# Nanobody side chains at the surface of a putative endonuclease

The target, a putative endonuclease from Thermodesulfobacteriota: MKNWQVYLLKCSDNSLYCGVTKDLDNRLSNHNNGTASKYTRSRLPVNIVAVKNDLTKKEAFKLEYQIKKLPAEKKISALKRGNPERGNPKK

The starting nanobody: EVQLVESGGGLVQPGGSLTLSCAASGFTFSANVMAWYRQAPGKKRELVAGITRSAGPFYMDSVKGRFTISRDNAKNSVYLQMNSLRAEDTAVYYCAAFIVQDYDVKIYWGQGTLVTVSS

In silico complex, binder last:
Amino acid sequence: MKNWQVYLLKCSDNSLYCGVTKDLDNRLSNHNNGTASKYTRSRLPVNIVAVKNDLTKKEAFKLEYQIKKLPAEKKISALKRGNPERGNPKK
Amino acid sequence: EVQLVESGGGLVQPGGSLTLSCAASGFTFSANVMAWYRQAPGKKRELVAGITRSAGPFYMDSVKGRFTISRDNAKNSVYLQMNSLRAEDTAVYYCAAFIVQDYDVKIYWGQGTLVTVSS
């Protein structure tokens, strides 16, 4: 089932928050209402700056994990290029 | 071409009400998050309220309980009902659209409508 999204939020301190969800509308509303994450609650308002749709759960969580490790300036480009390889990872 | 046109601003007494409207064109309105921002003289532009594609609203603390955002997808319009207005609500109010291009989200702005709350 390919109904997962990976998204990036720009926070009020210019930091980027990376998350996964099956319902981005509800998740964004919860973030800005202060009921989704301690990180974003102290850094409101937040806005979506990048999104990748139509992922499986496995693909979405893998991509989120990879993006969270990256420096902020590389997160958006990684989301765009986030091509979970089918089969073995490349070295 | 993306266009956002605000209307409904004006002079109002403290405690009064105004309804702002934003007419949108040039994009698929129903597919986008819409928001109202405001900018008071000498201050940075700040979010007031937003509304998701499924009409889930969110508000900054300073306006909760006083302002209501809504959308009408048939009219390609977003509204801000402002009640119990205060002097600190005086600002230029901007309609904003968050439009996905590829994987990036770009913000488009209207020209703004002035709201003045004064005795």

The site has two main parts. A target helix bearing D25, L28, S29 and N32 faces the nanobody's CDR1 and CDR2, while a target strand from N47 to K52 pairs with CDR3 through backbone hydrogen bonds. At the margins, target P45 meets the framework and target K80 meets CDR3. Numbering is sequential along each chain.

Nothing here is measured in a lab: the structures are predicted, and each effect is judged by how a model rates the interface. Each step makes one swap in the incumbent, the best design so far.

## CDR2 and the target helix

What does F58→L do in CDR2?

The modelled interface deteriorates, so F58 stays. Its ring lies against target L28, S29 and N32, a patch that the smaller leucine may cover poorly. The model cannot place the variant reliably, so its contacts are unknown.

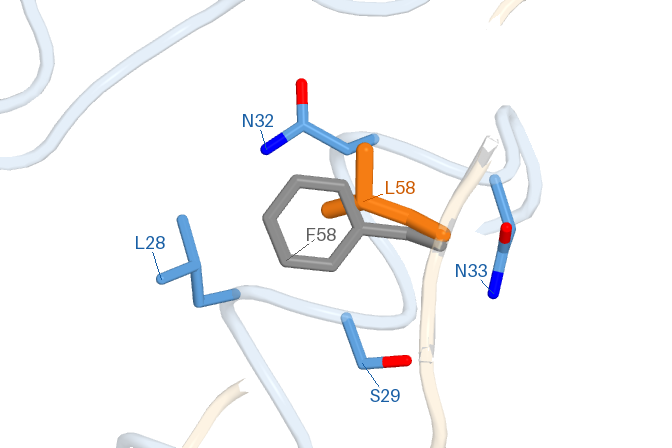
F58→L on the earlier pose, with the old side chain gray, the new one orange, and target L28, S29, N32 and N33 blue. Throughout, dashed lines are the polar contacts of just the one model drawn; the text follows the consensus of the predictions, so the two can differ.

What if G56→L adds a side chain to the same loop?

The nanobody is more likely to bind, by the model, and L56 joins the incumbent. Glycine only grazes target S29, whereas leucine rests on target N26, probably burying more of the helix. Framework Y37 also gains a hydrogen bond to target N47.

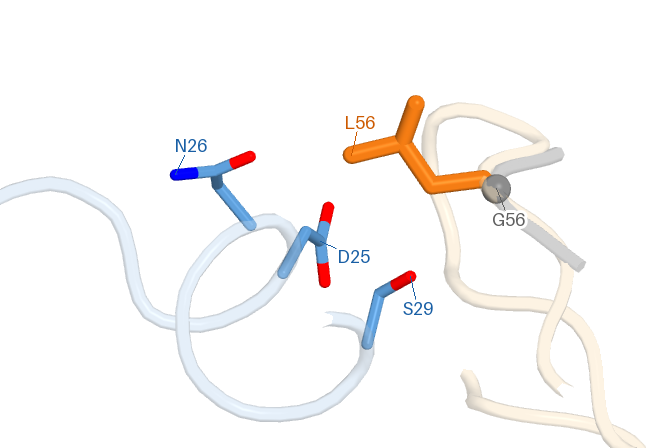
G56→L beside target D25, N26 and S29.

How does T52→H fare?

The modelled interface deteriorates sharply, and T52 is kept. Threonine sits against target D25, where a histidine ring may be too bulky, though the variant has no dependable pose to confirm this.

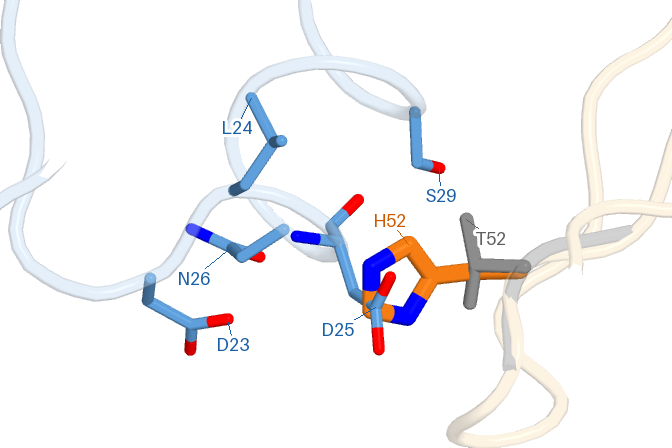
T52→H on the earlier pose, near target D23 to N26 and S29.

## Around target N47 and I48

In CDR3, what follows from F98→N?

Binding becomes less likely, by the model, and F98 remains. Asparagine trades the ring's packing against target N47 for a hydrogen bond. Further along, binder V100 leaves target V51, binder Y103 leaves target L79, and binder V105 loses its backbone bond to target V49. The ring may help position the whole loop.

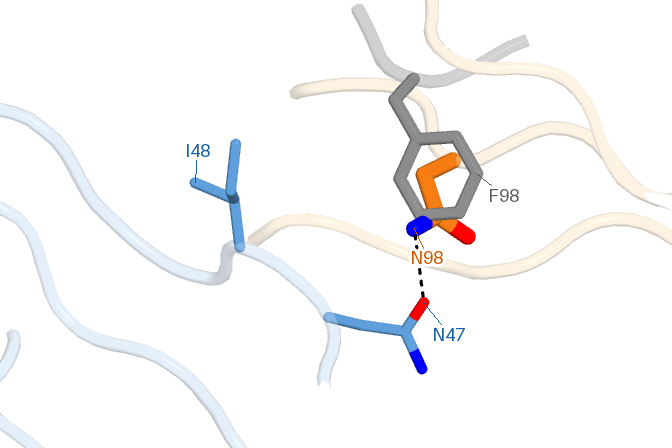
F98→N next to target N47 and I48.

What happens when V33→R puts a charge in CDR1?

The modelled interface deteriorates, and the swap is dropped. Valine touches target L28, while arginine reaches target I48 instead. Binder R53 gains a backbone hydrogen bond to target D25, but binder S54 and P57 lose bonds to target D25 and S29, respectively, suggesting that the long side chain unsettles CDR2.

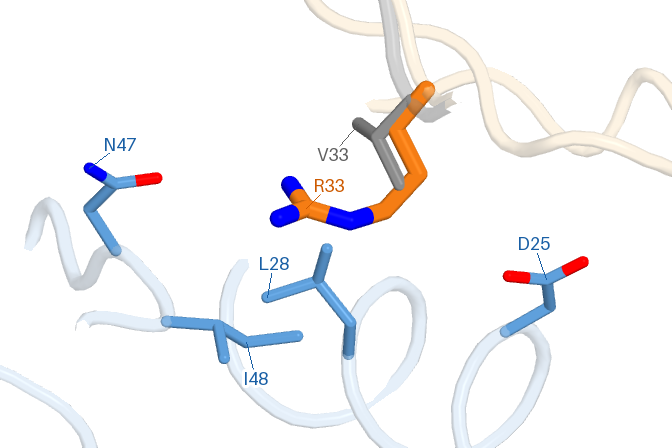
V33→R among target D25, L28, N47 and I48.

And V105→Q, facing the strand?

By the model, this variant is far less likely to bind, so V105 stays. Valine lies along target I48, V49 and A50, with a backbone bond to V49. Glutamine still touches V49 and hydrogen-bonds to target N47, but the backbone bond goes, as do contacts from binder V33, Y37 and M60. A hydrophobic, strand-favoring residue seems to suit this stretch.

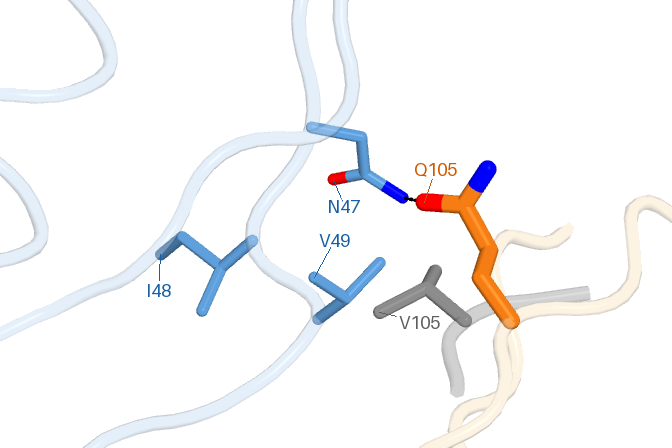
V105→Q by target N47, I48 and V49, with the old binder laid onto the new pose.

## The helix from L28 to N33

What comes of P57→L in CDR2?

The modelled interface deteriorates, and proline is retained. Its backbone hydrogen bond to target S29 disappears, and leucine merely brushes target N33. Binder L56 gains contact with S29 as binder F58 loses it. Proline's rigidity plausibly holds the backbone in bonding position.

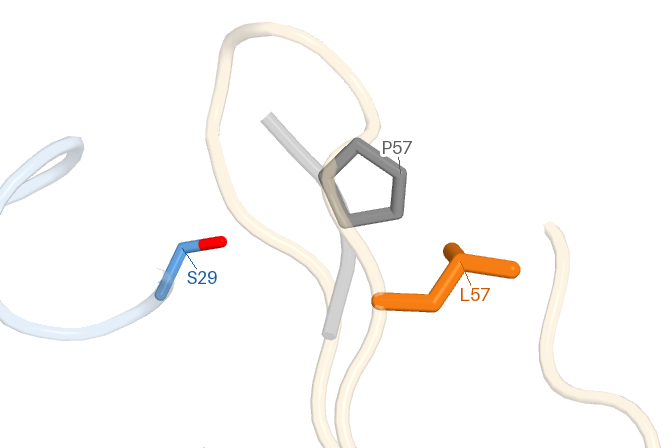
P57→L beside target S29.

Does Y59→I change anything?

The modelled interface holds about level, so the incumbent keeps Y59. Tyrosine hardly reaches target N32 and N33. Isoleucine makes a backbone hydrogen bond to N33, to no evident benefit, and the side chain here appears peripheral.

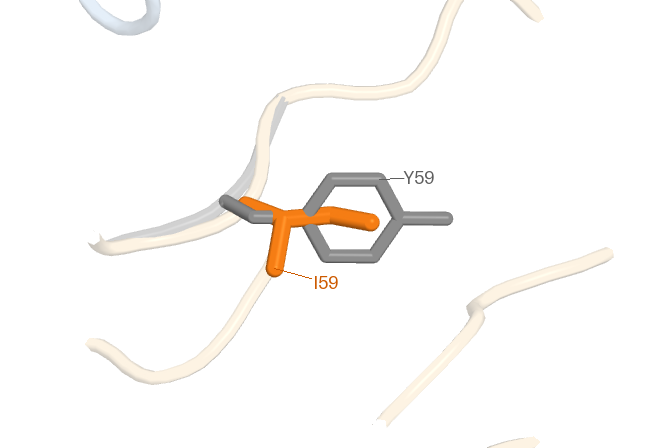
Y59→I, with no target residue close enough to draw.

What does a hydroxyl do in F58→Y?

The modelled interface improves, and Y58 is carried forward. Tyrosine covers the same target residues as phenylalanine: L28, S29 and N32. Its hydroxyl may suit this partly polar surface, but the contacts do not explain the gain.

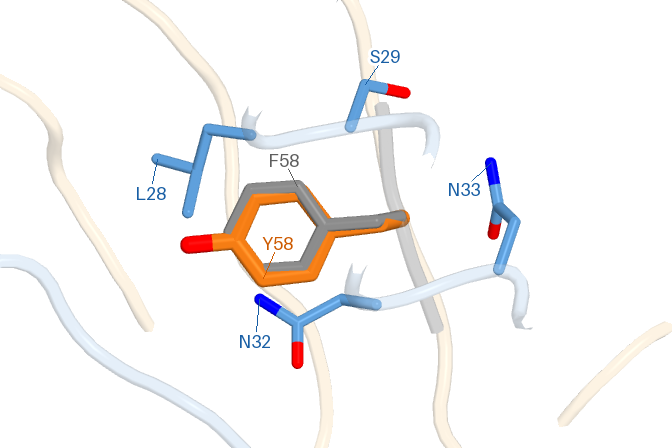
F58→Y against target L28, S29, N32 and N33.

How about Y58→V?

Binding is much less likely, by the model, and Y58 stays. The ring spanning target L28, S29 and N32 is gone, and no trustworthy pose emerges. Together with the leucine result, this points to a need for a broad aromatic face.

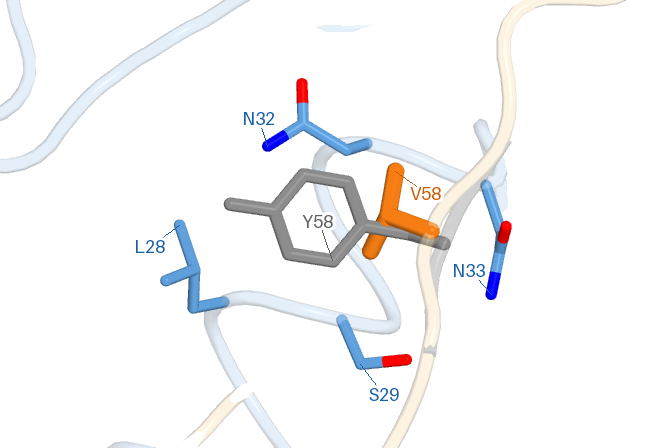
Y58→V on the earlier pose, with target L28, S29, N32 and N33.

What is the effect of V33→L in CDR1?

The nanobody is about as likely to bind, by the model, and V33 remains. Leucine keeps the contact with target L28, but binder Y58 loses its own, so the two may compete for that surface.

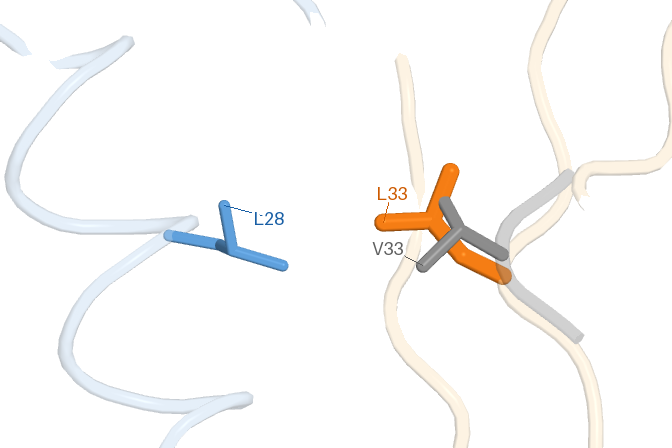
V33→L next to target L28.

## Between the helix and the strand

Back in CDR3, what does F98→H bring?

The modelled interface improves, making this the incumbent. Histidine lies against target N47 as phenylalanine does, and binder V105 loses contact with target A50, so the contacts offer no clear reason. Perhaps a polar ring keeps the flat shape while better matching the target's amide.

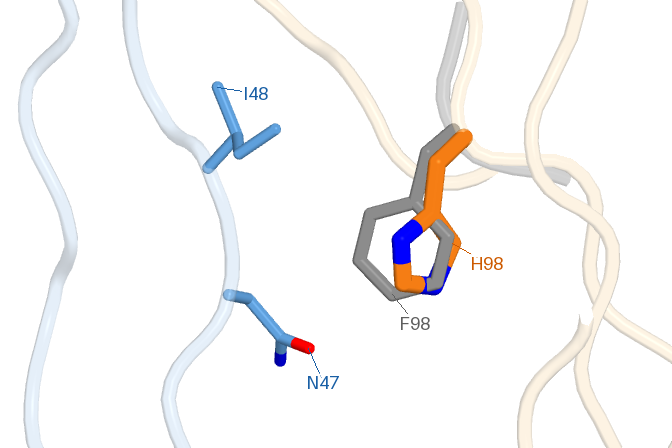
F98→H beside target N47 and I48.

Where does V33→M lead?

It leaves the nanobody less likely to bind, by the model, and is set aside. Methionine keeps target L28 and adds target I48, so extra contact is no guarantee of improvement. Like arginine, it may be too long and flexible for a space that accepts valine or leucine.

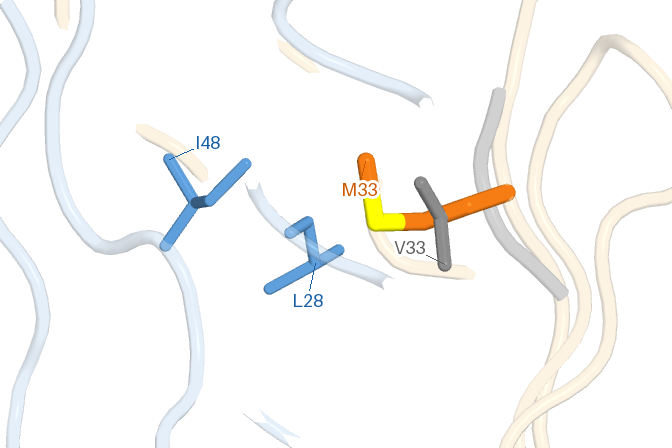
V33→M with target L28 and I48.

What about H98→T?

The modelled interface deteriorates badly, and H98 is kept. Threonine scarcely reaches target N47 and I48. Target V51 loses both its packing with binder V100 and its backbone bond to binder Y103, and framework M60 parts from target P45. As with asparagine, removing the ring appears to loosen CDR3.

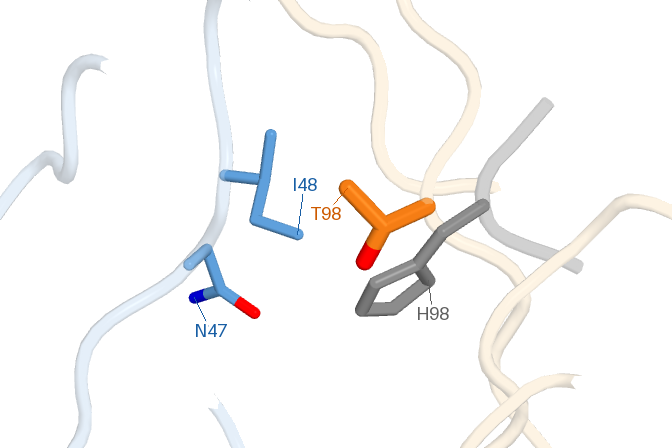
H98→T near target N47 and I48.

## Target D25, K80 and V51

What happens when R53→E reverses a charge in CDR2?

By the model, binding becomes far less likely, so R53 stays. Arginine lies against target D25 and forms a salt bridge with it, whereas glutamate would be expected to repel it. The nanobody adopts a different pose, in which E53 pairs with target K80.

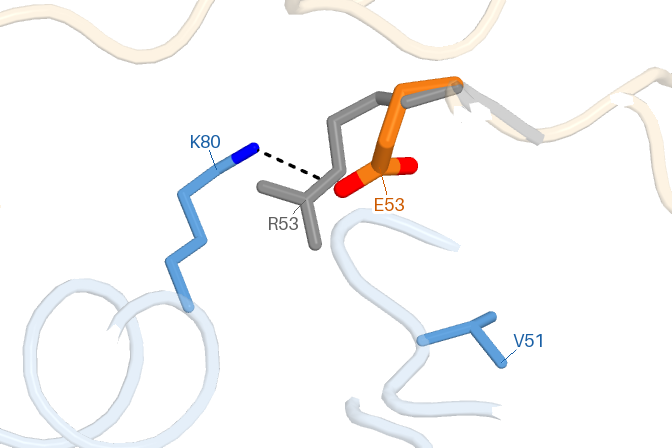
R53→E with target V51 and K80, the old binder laid onto the new pose.

How does D104→E play out in CDR3?

The modelled interface improves, and E104 enters the incumbent. Although D104 forms a salt bridge with target K80 in the starting design, by now it only skims target V49 and I76. Glutamate settles against target I76 and K80, probably because its extra methylene gives more reach with the same charge.

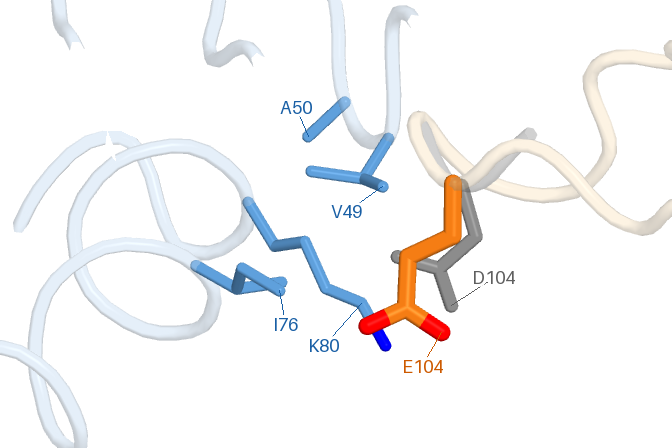
D104→E among target V49, A50, I76 and K80.

What does V100→L do in the same loop?

The modelled interface is about as good as before, and V100 is retained. Both side chains touch target V51. Binder H98 regains a lapsed contact with target N47 while binder E104 loses target K80, changes that may offset each other.

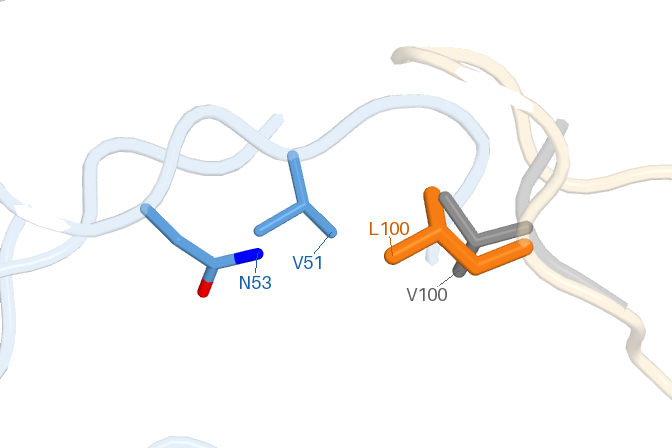
V100→L beside target V51 and N53.

## The whole interface

The best design carries G56→L, F58→Y, F98→H and D104→E, and by the model it is far more likely to bind than the start, with a confidently predicted interface.

Its sequence: EVQLVESGGGLVQPGGSLTLSCAASGFTFSANVMAWYRQAPGKKRELVAGITRSALPYYMDSVKGRFTISRDNAKNSVYLQMNSLRAEDTAVYYCAAHIVQDYEVKIYWGQGTLVTVSS

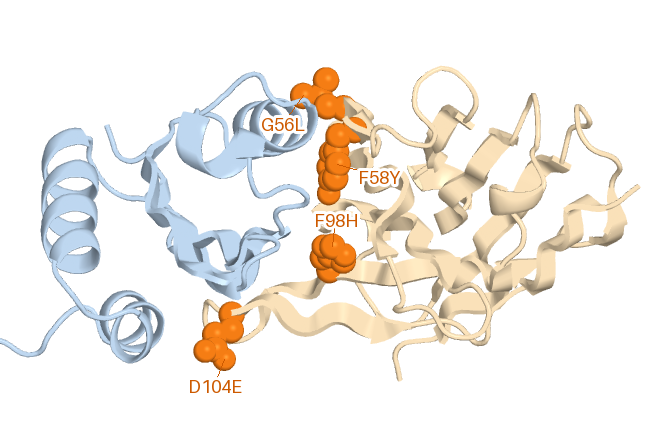
The final complex, with the target pale blue, the binder pale orange and side chains that differ from the start as orange spheres.

Along the target helix, the predictions favor an aromatic ring at binder position 58, tyrosine over phenylalanine, and leucine over glycine at 56. They also favor proline at 57, and a compact T52 and positive R53 facing target D25. Binder position 33 suits a modest hydrophobic side chain against target L28.

Along the strand, they favor backbone pairing of binder Y103 and V105 with target V51 and V49, and a ring at binder position 98, preferably histidine, although its contact with target N47 comes and goes. Glutamate at 104 reaches target I76 and K80. Binder positions 59 and 100 each tolerate the one swap tried.

The predictions argue against removing the rings at binder positions 58 and 98, replacing P57 with leucine, or introducing bulk at 52, a long flexible side chain at 33, a negative charge at 53 or a polar glutamine at 105.